# Shaping a minibinder for a phosphopantetheine binding protein

The target is a phosphopantetheine binding protein from Myceligenerans, or possibly one domain of it. The site is a mostly helical surface where hydrophobic side chains lie between basic and acidic patches.

Target sequence: MTTHDVSKMDSTVTDDLAAAVGESWAEVLGVAPGTPGTFLSLGGHSIAANRLRSRLARLGVTVTLTDLFDDPSLEDLLHTLRGRADTATDDQDEVSR

Starting minibinder, 89 residues: SRKRRVFRRLMQRDGFYYLFAGLHEQVDSAAEAELERLAREVMNAPDEDEQLRAFKRYIRFVKRNRKAEGGDPDVAEFLDNLLEFLDEI

All structures and outcomes here are computed predictions, plausible but untested by experiment. Each candidate is built on and compared with the baseline, the best design so far, and only an improvement is carried forward. Substitutions always belong to the binder.

## 1. R5Q

R5, in binder helix 1, has no stable contact with the target. Glutamine is predicted to be harmful, and the binder can no longer be placed reliably. The contacts do not explain why.

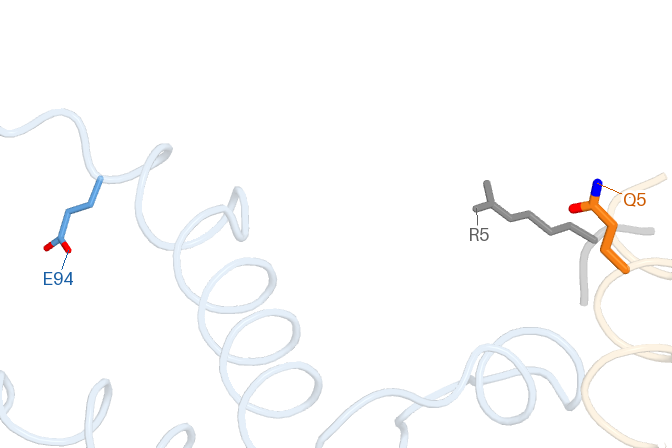
R5Q near target E94, with the old side chain in gray, the new one in orange and target residues in blue. The close-ups each come from a single predicted structure, whose polar contacts are dashed; the text goes by what most predictions agree on, which may be fewer bonds.

## 2. L10F + E77S

L10 in helix 1 rests on target F69, while E77 in helix 5 hydrogen bonds to target S54. The pair scores below the baseline and leaves the binding geometry uncertain. Crowding at F69 or a lost polar contact could be responsible.

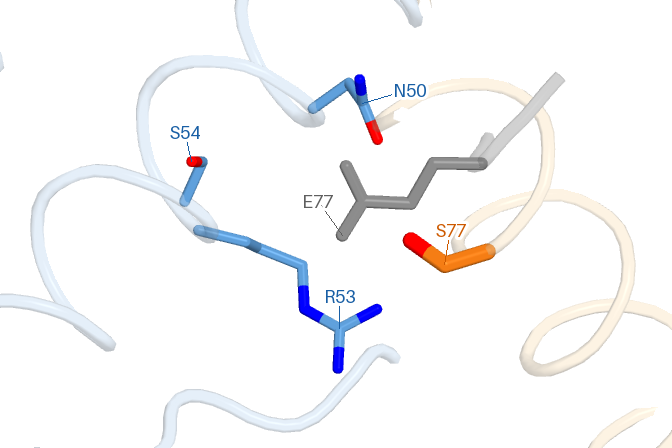
E77S beside target N50, R53 and S54.

## 3. N81L

N81, in helix 5, forms a hydrogen bond with target N50. With leucine the modelled interaction gets stronger, and N81L enters the baseline.

L81 lies against target R53. Elsewhere, binder R13 meets target L40, and binder E77 loses its bond to target S54. Arginine has a hydrocarbon stem beneath its charged tip, which probably makes a good surface for leucine.

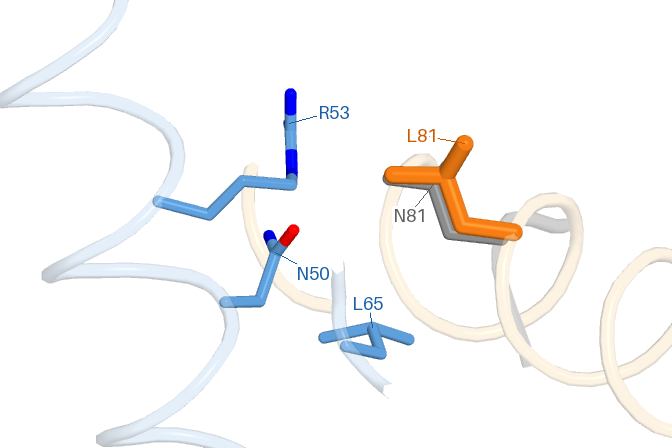
N81L with target N50, R53 and L65.

## 4. D74E + F78L

In helix 5, D74 now only grazes target N50, and F78 covers target S46, N50 and L65. Together the substitutions are predicted to strengthen binding, so both are kept.

E74 forms a salt bridge with target R51 and a backbone hydrogen bond to N50, while L78 settles against S46, I47 and N50. Contacts in helix 2 also shift, with binder Y18 reaching target L40 and binder L19 reaching F69. A longer acid and a more compact hydrophobe may both fit better, but their contributions cannot be separated here.

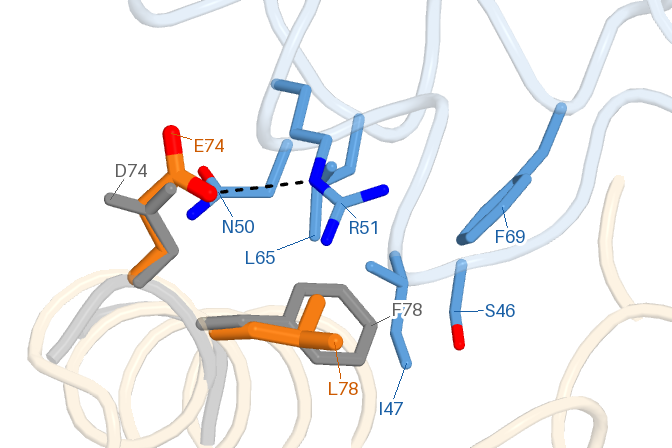
D74E + F78L among target S46, I47, N50, R51, L65 and F69.

## 5. E77W

In this baseline, binder E77 hydrogen bonds to target N50 and pairs with the charge of R53. Tryptophan makes the modelled interaction weaker. It finds no lasting partner, so the likely cost is giving up polar contacts with no packing in return.

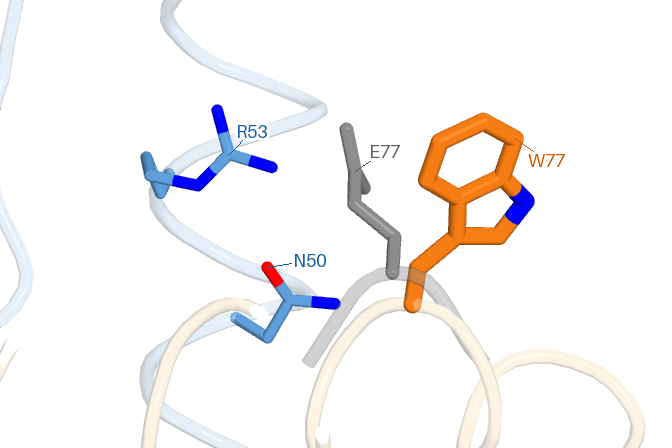
E77W next to target N50 and R53.

## 6. L78N

Binder L78 sits against target S46, I47 and N50. The asparagine candidate scores below the baseline. N78 touches the same residues, though binder E77 loses its hydrogen bond to N50. An amide is similar to leucine in size but costlier to remove from water, which suggests that this spot favors a nonpolar group.

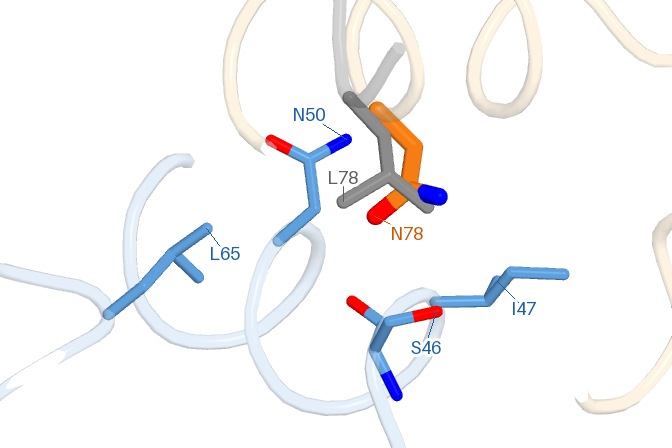
L78N amid target S46, I47, N50 and L65.

## 7. L81K

Binder L81 contacts target R53 and L65. Lysine is predicted to be harmless but brings no gain, so leucine stays. K81 still leans on L65 while placing a positive charge near R53, and helix 2 contacts rearrange. Its long carbon chain may stand in for leucine well enough to offset the repulsion.

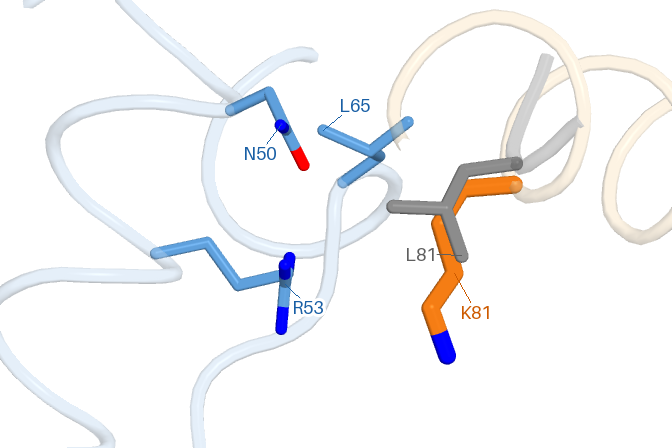
L81K alongside target N50, R53 and L65.

## 8. L78S

Serine replaces the helix 5 leucine that meets target S46, I47 and N50. This is predicted to weaken binding. S78 hydrogen bonds to N50 but no longer reaches S46 or I47. That bond, even with a new salt bridge from binder D72 to target R51, apparently cannot repay the lost packing.

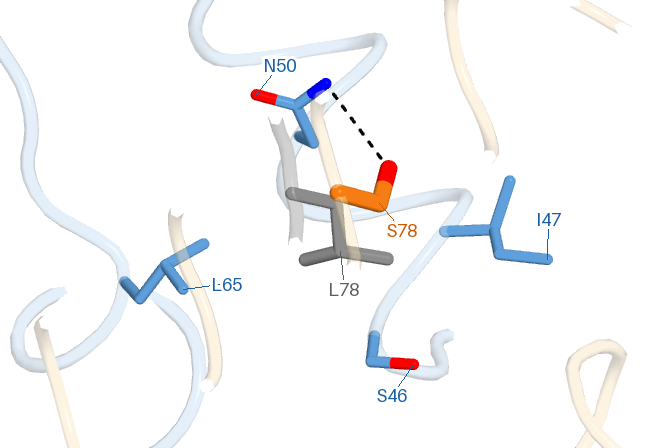
L78S with target S46, I47, N50 and L65.

## 9. R2T + L78F

R2, in helix 1, lies on target T66 and forms salt bridges with D67 and D70, near the like charge of R84. Binder L78 contacts target S46, I47 and N50. The candidate scores far below the baseline, with no dependable placement on the target. Earlier designs accommodated F78, so suspicion falls on losing R2, although that change is not tested alone.

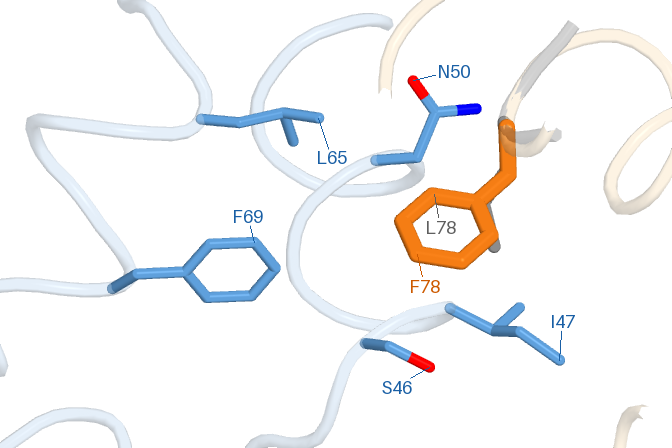
L78F among target S46, I47, N50, L65 and F69.

## 10. R2S + E77W

Binder R2 pairs with target D67 and D70, and binder E77 engages target N50 and R53. The modelled interaction gets much weaker, and no clear binding arrangement emerges. E77W alone does less damage, which again points to the arginine and its salt bridges as a likely anchor.

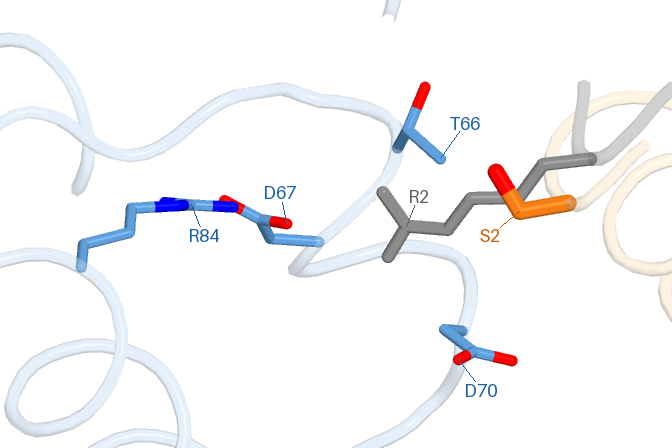
R2S near target T66, D67, D70 and R84.

## 11. Y18H

Y18, in helix 2, touches target L40 and shares a backbone hydrogen bond with S46. Histidine is predicted to be helpful and joins the baseline.

H18 nestles against target G43 and hydrogen bonds to the backbone of G44, while binder L19 gains contact with target L40 and H45. Glycines leave a loop's backbone accessible, which plausibly suits a smaller polar ring.

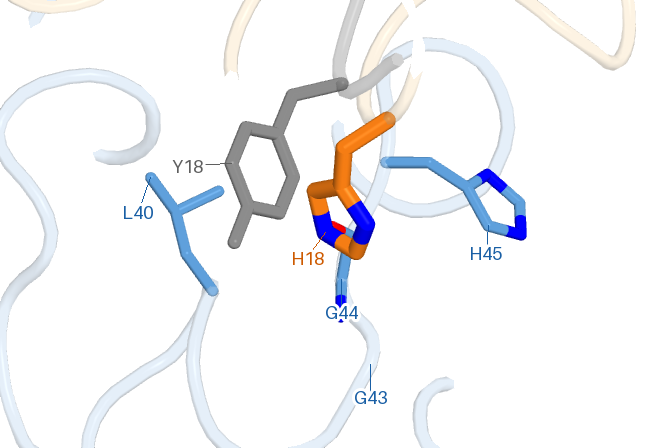
Y18H beside target L40, G43, G44 and H45.

## 12. G15N

G15, also in helix 2, has no persistent target partner. Asparagine scores above the baseline and is retained.

N15 only brushes target L40. Binder H18 adds packing against target G44, and binder R9 trades a hydrogen bond to the target's D70 backbone for contact with D71. The benefit may be indirect, perhaps from replacing a flexible glycine.

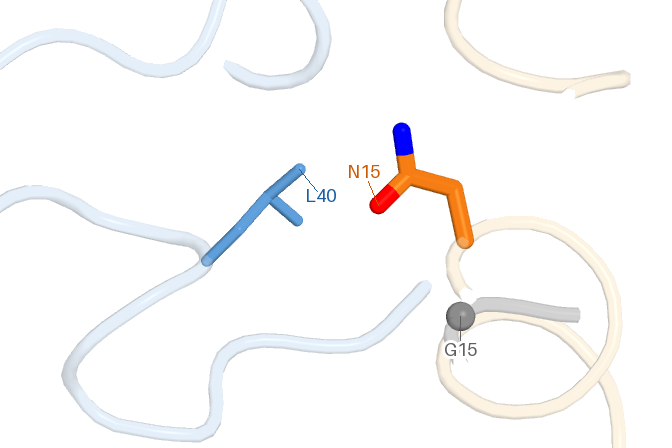
G15N near target L40.

## 13. R13P + R60E

Neither R13 in helix 2 nor R60 in helix 4 holds a target contact in this baseline. Predicted binding is essentially unchanged, and the pair is not adopted. The new residues also stay off the target, which probably explains the tolerance for a proline and a charge reversal.

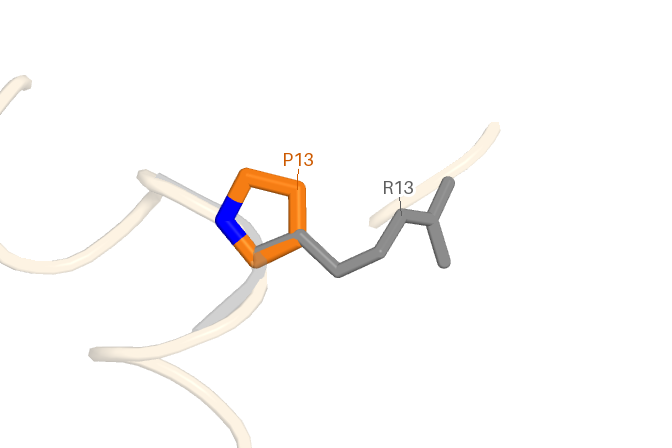
R13P, with no target residue near enough to draw.

## 14. D14H + A21P

D14 and A21 lie in helix 2 without consistently touching the target. Changing both is predicted to be harmful. H14 reaches target L40 and P21 meets H45, but binder H18 loses its packing on target G43 and its hydrogen bond to G44. Proline may distort the helix, though either substitution could be at fault.

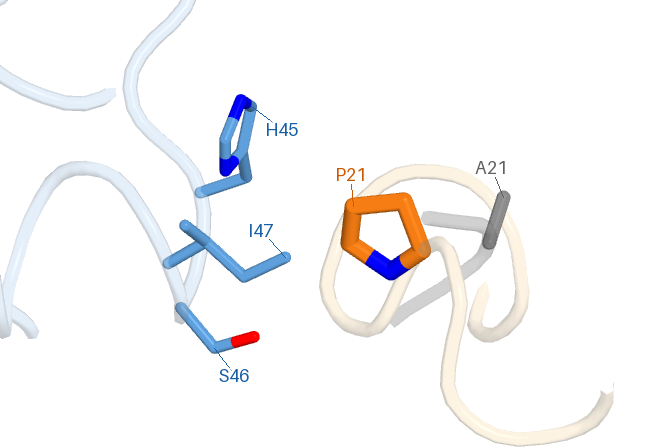
A21P by target H45, S46 and I47.

## 15. A30G

A30 belongs to helix 3 and makes no regular target contact. Glycine scores about level with the baseline, which keeps alanine. G30 makes no contact either, consistent with a position outside the interface.

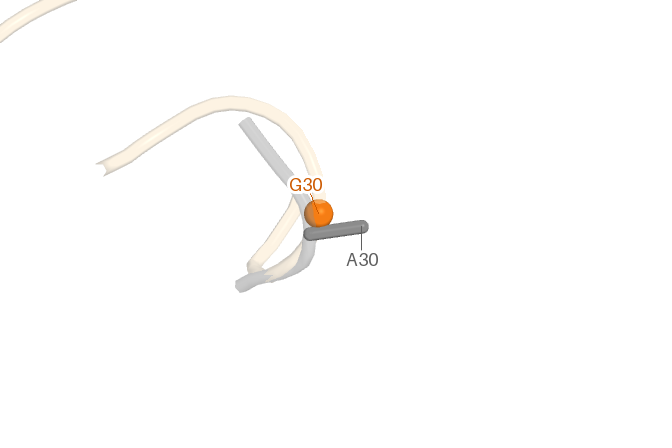
A30G, with no target residue within drawing range.

## 16. G22A

G22, in helix 2, just skims target I47. With alanine, the modelled interaction gets weaker. A22 presses on I47 and binder N15 gains hydrogen bonds to target S46, but binder V6, R9 and H18 lose packing on target D70, D71 and G43, respectively. The added methyl group seems to nudge the binder out of position.

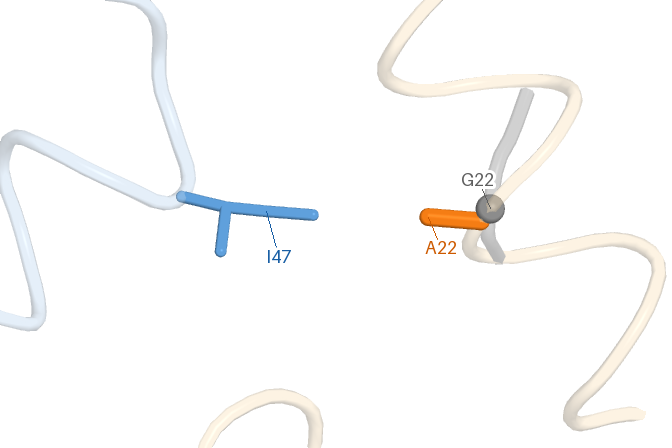
G22A beside target I47, with the old binder superimposed on the new pose.

## 17. K3L + E88R

K3 in helix 1 has only a glancing contact with target T66, and E88 in helix 5 has no steady partner. The pair is predicted to be harmless, leaving the baseline as it is. L3 rests on T66 while R88 remains free, so extra packing at this edge appears to add little.

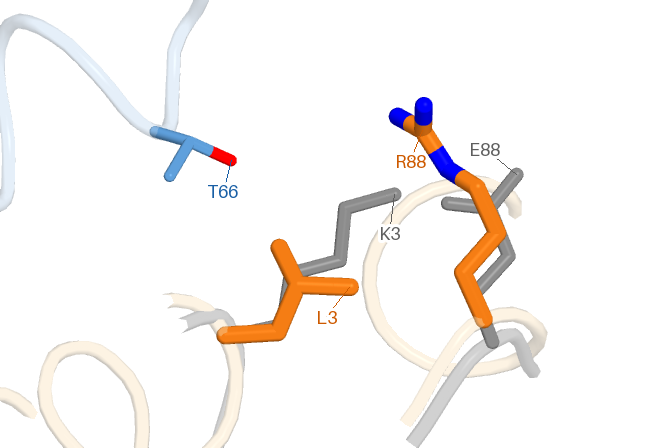
K3L + E88R, shown with target T66.

## 18. V6T + E74S

V6 in helix 1 contacts target T66, F69 and D70. Binder E74 packs and forms a salt bridge with target R51, and its backbone bonds to N50. The modelled interaction stays about the same, and neither substitution is kept.

T6 retains T66 and F69 and hydrogen bonds to D70, while S74 keeps only the backbone bond. Either the R51 salt bridge is dispensable or threonine compensates for its loss.

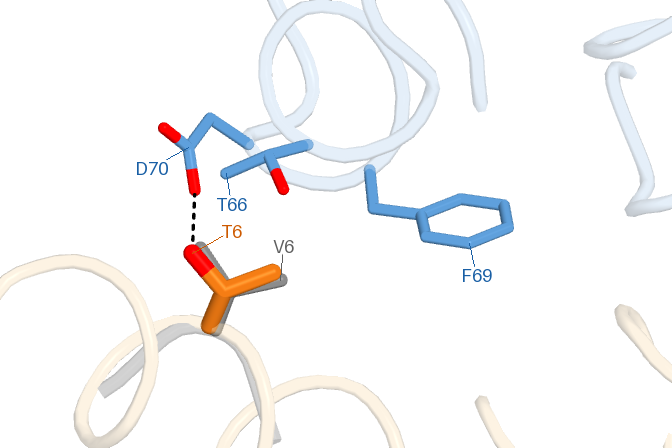
V6T against target T66, F69 and D70.

## The resulting design

The best design carries G15N + Y18H + D74E + F78L + N81L. It scores far above the start, and its interface is predicted with confidence.

Final sequence: SRKRRVFRRLMQRDNFYHLFAGLHEQVDSAAEAELERLAREVMNAPDEDEQLRAFKRYIRFVKRNRKAEGGDPEVAELLDLLLEFLDEI

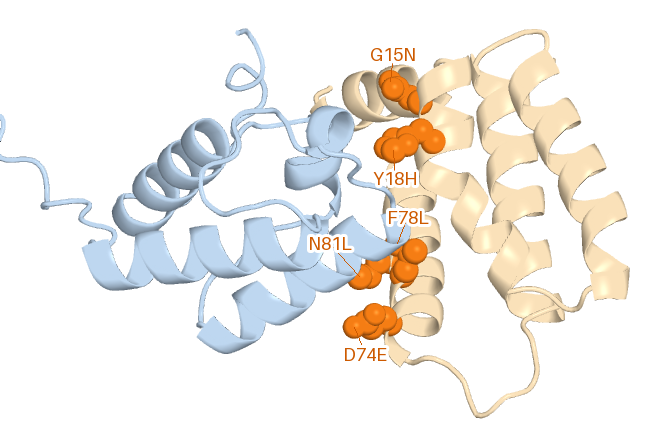
The final complex, with the target in pale blue, the binder in pale orange and side chains that differ from the start as orange spheres.

## What this target wants from a binder

The predictions favor complementary charges around a hydrophobic center. Binder R2 faces target D67 and D70, and binder E77 engages target N50 and R53. Between them, binder V6 and L10 cover target F69, while leucine at 78 fits against target S46, I47, N50 and L65. Position 81 does best with a substantial aliphatic portion, as in leucine or lysine.

In helix 2, the favored combination is asparagine at 15, histidine at 18 against the target's glycine loop, and glycine at 22 beside target I47. Binder L19, never varied, adds packing and backbone hydrogen bonding.

The predictions argue against removing R2, placing small polar residues at 78 or tryptophan at 77, and enlarging G22. R5Q is also disfavored, for unclear reasons. A new contact appears to be a poor trade when it displaces those that already seat the binder.